Engineer: The target is S-adenosylmethionine decarboxylase proenzyme from Aerophobetes bacterium.

Target sequence: MRRRDNFGLHIVSDLYGCHPERMGNMEEIERVMKTAVKKANLTEIKSYFHQFEPYDGVTGFVLLAESHIAVHTWPEYGYVSLDVYSCGSPDSSFSAHKRIVDFFKPEKISTNIFKRGKLDESHSRTNIETISQRT

Starting minibinder: SELELSDEELERLLQAAVAALEEVNRRSVNYYDGDPADKAEAKRAKERAYGEYSRRIDIYSAAQRLPDDPGERRARVRRVRADLAQL

Structure prediction before any mutation:
């Protein structure tokens, strides 16, 4: 078994220009997210999905043994916020993220990826960093 | 080893996927916010970038999901290394 050097990948995406019919169908969003979890070899503990009026926006999350996946849709803006975090197999976050993005078919995506909880003894013990705004 | 990828090889695969996703970000911005006269070409560039990102995720997933059978595992590691050399 490979020694752990981090606690997984956290993918945070803003999806723009999504199709409204894909953002307002709570049942289909739930099915897609649960399929993404299963195909990524992640373990669902619990999930919750809520749909809002008047624009049918959906908020949902899937609690995983390995962390979580969360989604928020704004059909009136064509916007989806997507949060995929897993400490499971390092590729699981990518796999789940791509399947969900494929469903929403955004015209523009803005994504940031964080390797969480890095465990490098040399870096951790020498890790004093000054965060400053120089301007 | 012939039965495992090194930490360095896995990190290179990760960074290659990150770089591809950064390119998707750039191309999607160019398509969405760019000159209407260039829309069709910008869309094709976005689609090509997303295809490359998908391909690199597939390589990374293959590297993370090695088979149990030693013969199949050896072949998988060899194939991933060949793909990595092309990145």
């Amino acid at each position: 078994m490979r020694r752990r050097d981090n606690f997984g990948l956290h993918i945070v995406s803003d999806l723009y220009g999504c199709h409204p019919e894909r953002m307002g169908n709570m049942e289909e969003i739930e099915r897609v997210m649960k399929t993404a979890v299963k195909k990524a070899n992640l373990t669902e503990i619990k999930s919750y999905f809520h749909q809002f009026e008047p624009y049918d926006g959906v908020t949902g999350f899937v609690l995983l043994a390995e962390s979580h996946i969360a989604v928020h849709t704004w059909p009136e803006y064509g916007y989806v916020s997507l949060d995929v975090y897993s400490c499971g197999s390092p590729d699981s976050s990518f796999s789940a993220h791509k399947r969900i993005v494929d469903f929403f078919k955004p015209e523009k995506i803005s994504t940031n990826i964080f390797k969480r909880g890095k465990l490098d003894e040399s870096h951790s013990r020498t890790n004093i960093e000054t965060i400053s705004q120089r301007t | 080893s012939e039965l495992e990828l090194s930490d360095e090889e896995l990190e290179r695969l990760l960074q290659a996927a990150v770089a591809a996703l950064e390119e998707v970000n750039r191309r999607s911005v160019n398509y969405y916010d760019g000159d209407p006269a260039d829309k069709a070409e910008a869309k094709r560039a976005k689609e090509r970038a997303y295809g490359e990102y998908s391909r690199r995720i597939d390589i990374y997933s293959a590297a993370q999901r090695l088979p149990d059978d030693p013969g199949e595992r050896r072949a998988r590691v060899r194939r991933v290394r060949a793909d990595l050399a092309q990145l």

Analyst: All structures and binding changes discussed here are computational predictions, not experimental observations.

Engineer: In the first trial, does mutating binder asparagine 25 to histidine gain or lose affinity compared with the starting design?

Analyst: It loses predicted affinity, so the start remains the working design. Asn25, in the binder's first helix, rests against target Ser110 and hydrogen-bonds to the backbone of target Thr111. The variant cannot be placed reliably on the target. A ring may be too bulky this close to the strand.

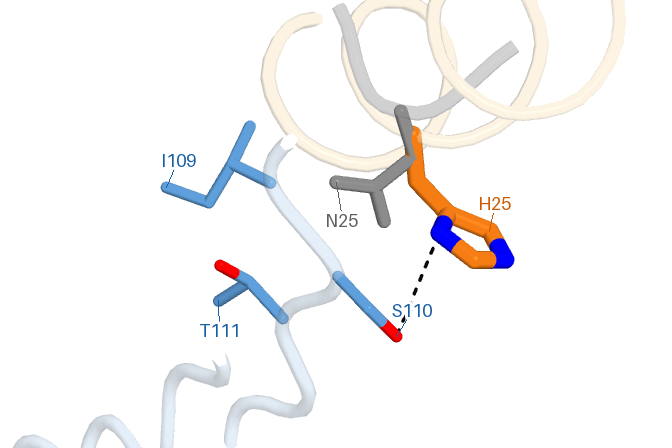
Asparagine 25 to histidine, with the old side chain gray, the new one orange, and target Ile109, Ser110 and Thr111 blue. In every panel, a dashed line is a polar contact in that particular model; the text counts only contacts that most of the models share.

Engineer: True or false: changing binder arginine 65 to lysine would impair recognition.

Analyst: True, recognition is predicted to suffer. From a binder loop, Arg65 touches target Asn41 and forms a salt bridge with target Asp91. Lysine keeps the charge but yields no dependable complex, which suggests that arginine's reach or its broad guanidinium group matters too.

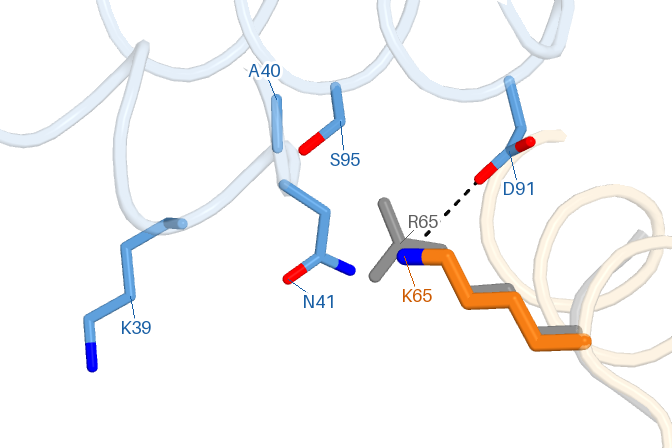
Arginine 65 to lysine, beside target Asn41, Asp91 and Ser95.

Engineer: With leucine 14 to arginine, does the binder hold the target more tightly?

Analyst: No, modelled binding is weaker. Leu14, in the binder's first helix, lies against target Leu9 and Phe94. The variant's position is uncertain, but bringing a charge into that hydrophobic patch is probably costly.

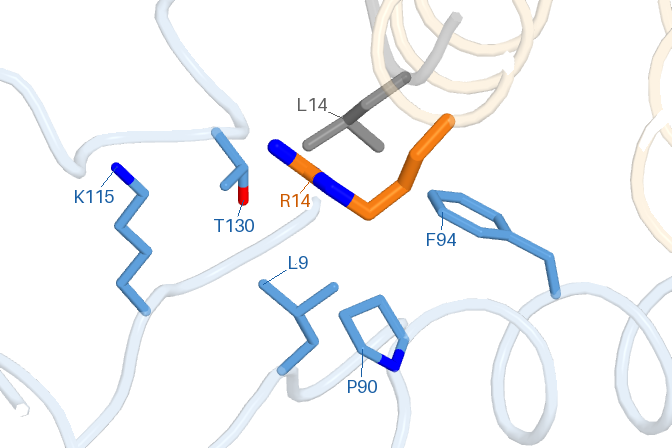
Leucine 14 to arginine, near target Leu9, Phe94 and Lys115.

Engineer: What verdict would you give binder serine 6 to asparagine?

Analyst: Neutral; predicted binding is about flat, and serine stays. Either side chain in this binder loop only grazes target Arg2, so there seems little to gain or lose by exchanging small polar residues.

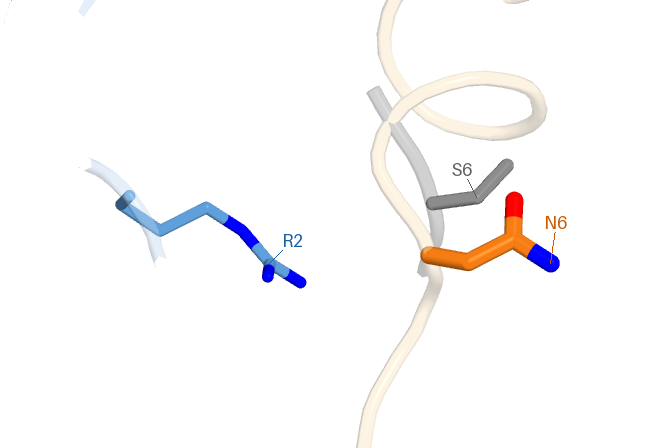
Serine 6 to asparagine, with target Arg2.

Engineer: Does binder arginine 65 to glutamate help or hurt?

Analyst: It hurts predicted binding. No trustworthy bound arrangement emerges, but glutamate cannot replace the salt bridge to target Asp91 and might repel that residue. Together with the lysine result, this points to a preference for arginine itself.

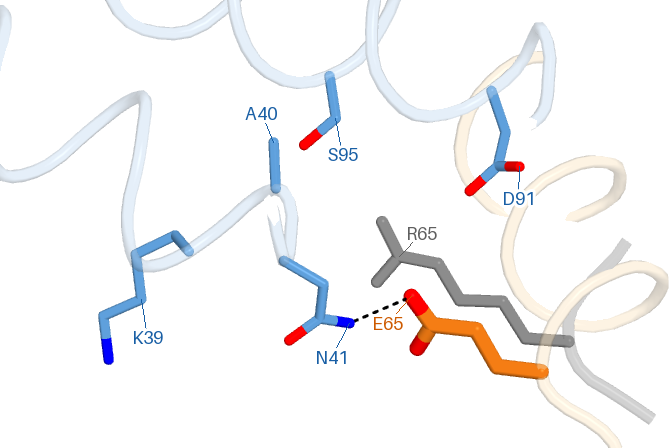
Arginine 65 to glutamate, beside target Asn41, Asp91 and Ser95.

Engineer: Does the binder gain or lose affinity with glutamate 11 to phenylalanine?

Analyst: It is predicted to lose affinity. Glu11, in the binder's first helix, makes a salt bridge with target Lys115. How the variant sits is unclear, though an uncharged ring cannot supply that pairing, which may account for the loss.

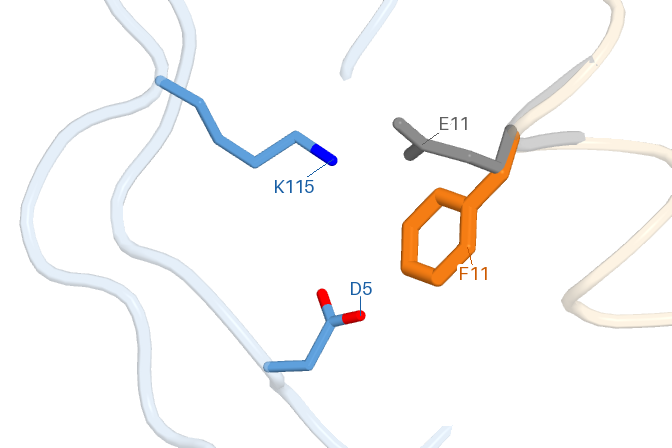
Glutamate 11 to phenylalanine, overlaid on the earlier design's pose, with target Asp5 and Lys115.

Engineer: True or false: binder tyrosine 32 to phenylalanine would impair recognition.

Analyst: False; computed recognition stays about steady, and tyrosine is retained. From the binder's first helix, either ring leans on target Glu107 and Lys108, so the hydroxyl appears to add little.

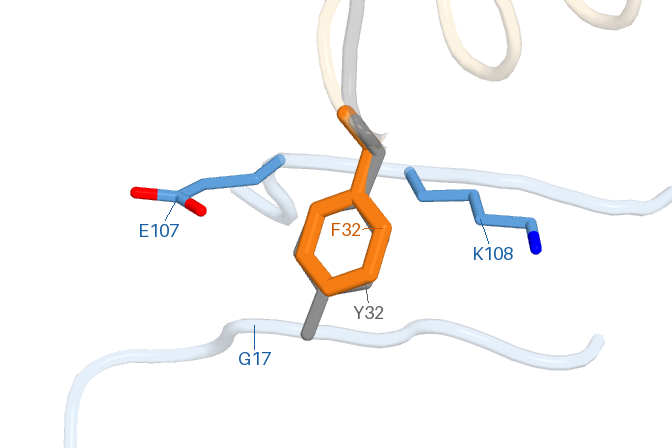
Tyrosine 32 to phenylalanine, with target Gly17, Glu107 and Lys108.

Engineer: Does binder tyrosine 50 to phenylalanine give tighter binding than the working design?

Analyst: Yes, predicted binding is tighter, and the mutation joins the working design. Tyr50, in the binder's second helix, sits against target Lys98, Val101 and Asp102, hydrogen-bonding to the last. Phenylalanine gives up that bond but keeps the packing. Nearby, binder Tyr53 gains contact with target His97 and Lys98, and binder Asp58 forms a salt bridge with that lysine. Removing the hydroxyl may let the helix settle better.

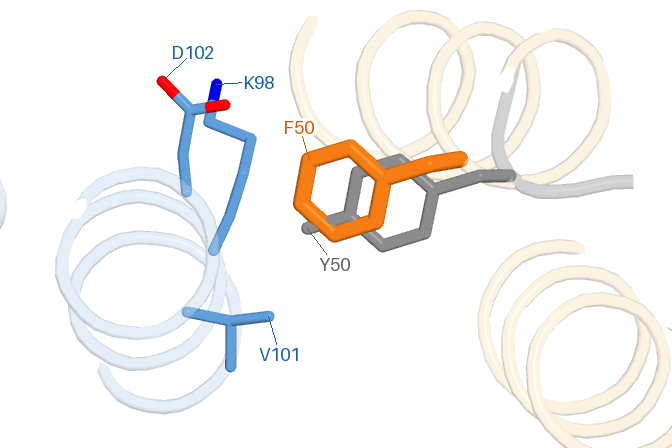
Tyrosine 50 to phenylalanine, with target Lys98, Val101 and Asp102.

Engineer: What is your verdict on binder valine 24 to glutamine?

Analyst: Unfavourable; predicted binding falls sharply against the new working design. Val24, in the binder's first helix, only brushes target Ile109, and the variant has no reliable placement. The contacts do not explain so large a loss.

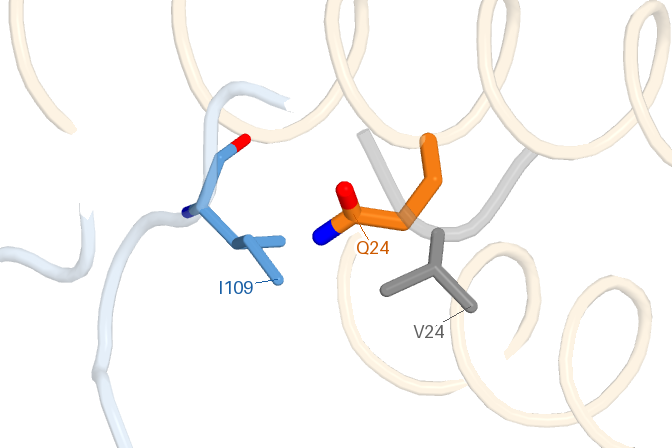
Valine 24 to glutamine, near target Ile109.

Engineer: Does binder aspartate 7 to phenylalanine help or hurt?

Analyst: It hurts badly in the prediction. Asp7, early in the binder's first helix, lies against target Arg2 and forms a salt bridge with it. The variant's binding geometry is unresolved, but losing that charge pair plausibly contributes.

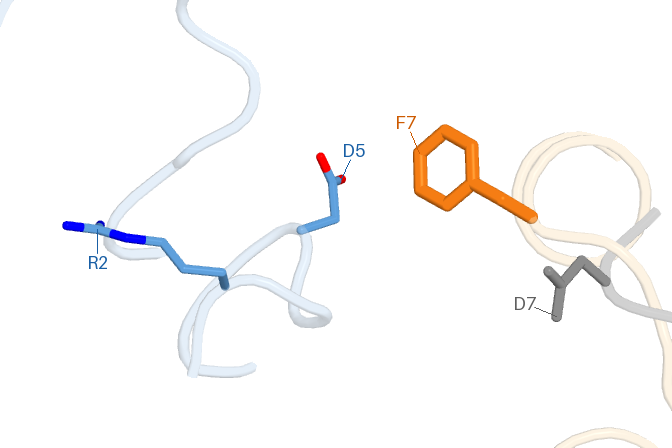
Aspartate 7 to phenylalanine, with target Arg2 and Asp5.

Engineer: Is affinity gained or lost with binder leucine 14 to alanine?

Analyst: A great deal of predicted affinity is lost. In the working design, binder Leu14 contacts target Phe94; with alanine, no convincing complex appears. Since arginine also does worse, the position seems to need both bulk and nonpolar character.

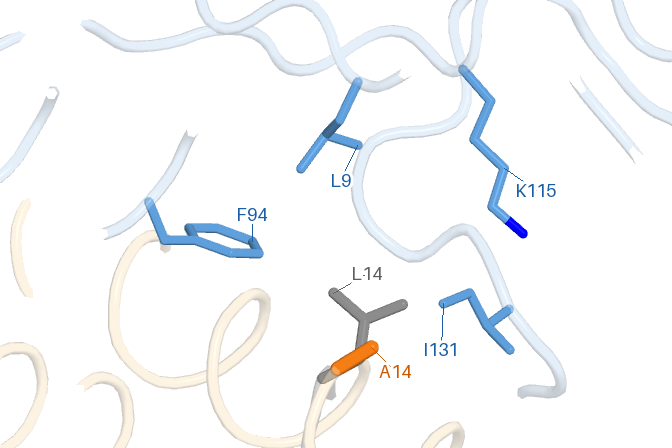
Leucine 14 to alanine, near target Leu9, Phe94 and Lys115.

Engineer: True or false: binder tyrosine 53 to phenylalanine would impair recognition.

Analyst: True, and the predicted impairment is large. Tyr53, in the binder's second helix, nestles against target Phe94, His97 and Lys98, with a hydrogen bond to the histidine. The variant's contacts are uncertain, but only the hydroxyl is removed, so that bond is probably important. The same mutation helps at binder position 50, which shows that each hydroxyl must be judged in its own setting.

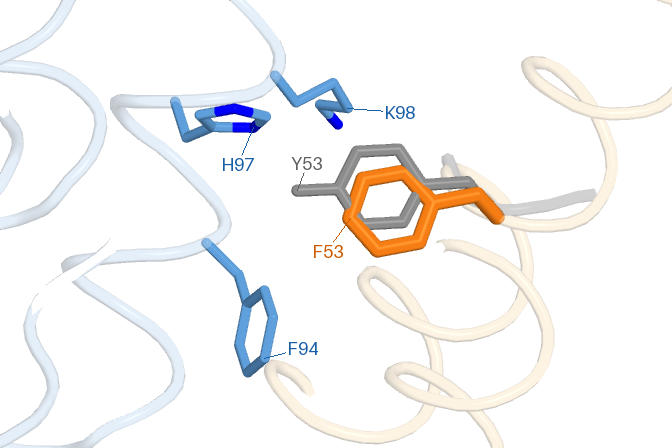
Tyrosine 53 to phenylalanine, overlaid on the earlier design's pose, with target Phe94, His97 and Lys98.

Engineer: Does the binder attach more tightly with asparagine 25 to phenylalanine?

Analyst: No, binding is expected to be far weaker. Binder Asn25 here touches target Ser110 and Thr111 and hydrogen-bonds to the latter's backbone. A phenyl ring cannot make that bond, and the variant finds no well-defined position. As with histidine, a ring may crowd the strand.

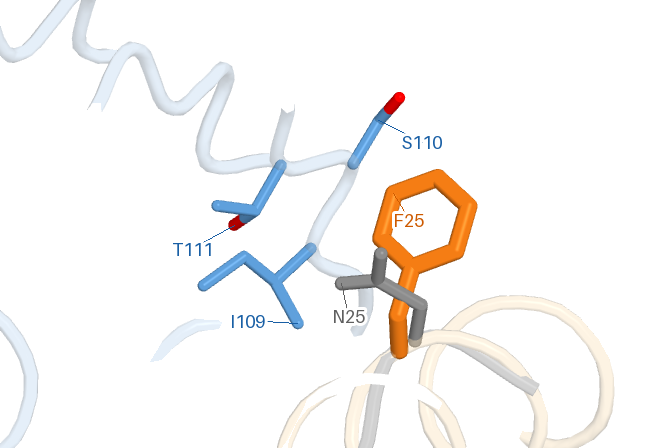
Asparagine 25 to phenylalanine, overlaid on the earlier design's pose, with target Ile109, Ser110 and Thr111.

Engineer: How would you judge binder glutamine 64 to methionine?

Analyst: Favourable; predicted binding goes up, and methionine is carried forward. At the end of the binder's second helix, both side chains rest on target Asp91, so the contacts leave the gain unexplained. A flexible, less polar side chain may simply be cheaper to shield from water.

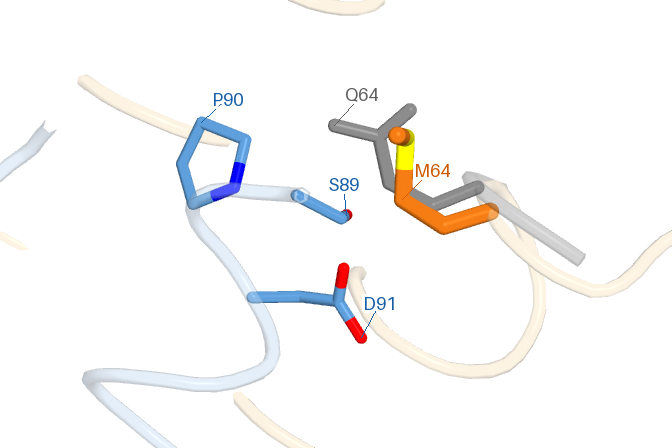
Glutamine 64 to methionine, with target Ser89, Pro90 and Asp91.

Engineer: Does binder alanine 17 to valine help or hurt?

Analyst: It helps predicted binding greatly and enters the working design. From the binder's first helix, both residues meet target Phe94, and the larger valine probably fills the space beside that ring better. The gain comes even though target Lys98 loses a hydrogen bond from binder Ser54 and its salt bridge with binder Asp58.

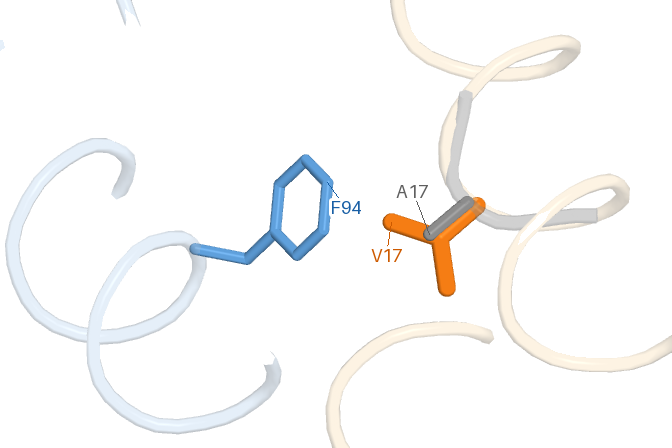
Alanine 17 to valine, beside target Phe94.

Engineer: Does binder serine 28 to aspartate gain or lose affinity against that working design?

Analyst: It loses much predicted affinity, so serine stays. Ser28, in the binder's first helix, touches target Lys108 and hydrogen-bonds to the backbone of target Ile109. Aspartate keeps these interactions and adds packing against that isoleucine, while binder Asp7 regains a salt bridge with target Arg2. However, binder Val29 parts from target Lys108, and binder Tyr31 from target Glu107. Those losses, or the cost of burying a charge against the strand, may outweigh the additions.

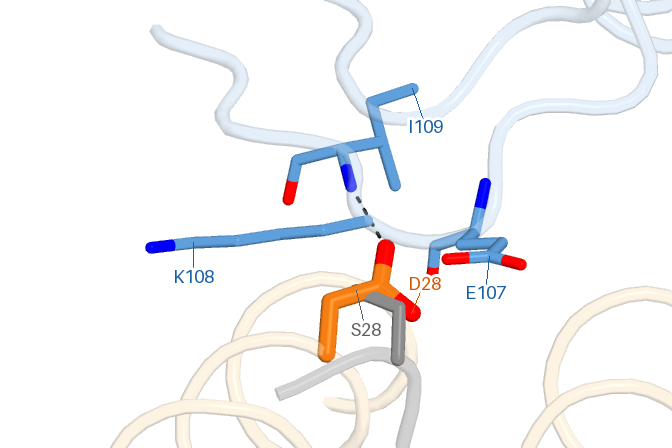
Serine 28 to aspartate, with target Glu107, Lys108 and Ile109.

Engineer: Which design comes out best overall?

Analyst: The one combining tyrosine 50 to phenylalanine, glutamine 64 to methionine and alanine 17 to valine. It is predicted to bind far better than the start, with a confidently modelled interface.

Final sequence: SELELSDEELERLLQAVVAALEEVNRRSVNYYDGDPADKAEAKRAKERAFGEYSRRIDIYSAAMRLPDDPGERRARVRRVRADLAQL

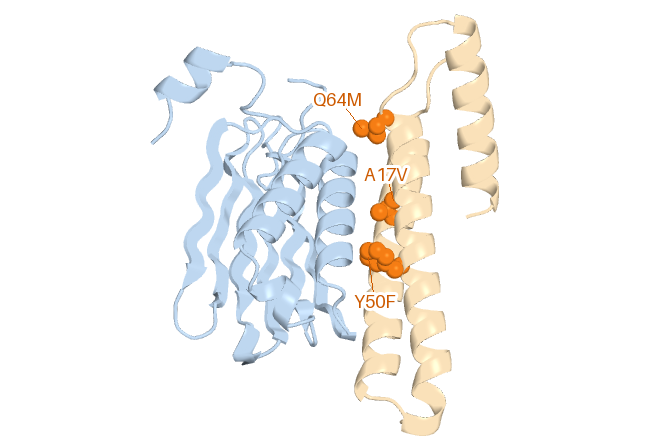
The whole final complex, with the target pale blue, the binder pale orange, and side chains that differ from the start as orange spheres.

Engineer: What does this target want from a binder?

Analyst: The predictions favour close hydrophobic packing around target Phe94, supplied by binder Leu14, Val17, Tyr53, Ile57 and Tyr60. Valine suits position 17 much better than alanine. Further along that target helix, they favour phenylalanine at binder position 50, but tyrosine at 53, where it hydrogen-bonds to target His97. Around target Asp91, the preferred binder residues are Met64 for packing and Arg65 for the salt bridge.

Along the target strand from Glu107 to Thr111, they favour small, neutral polar side chains, binder Asn25 and Ser28, while either tyrosine or phenylalanine serves at 32. Binder Asp7, Glu11 and Val24 also fare better than the replacements tried, although none makes a clear contact in the final complex.

On the binder, the predictions argue against rings at 25, aspartate at 28, alanine or arginine at 14, lysine or glutamate at 65, and removing the hydroxyl from Tyr53.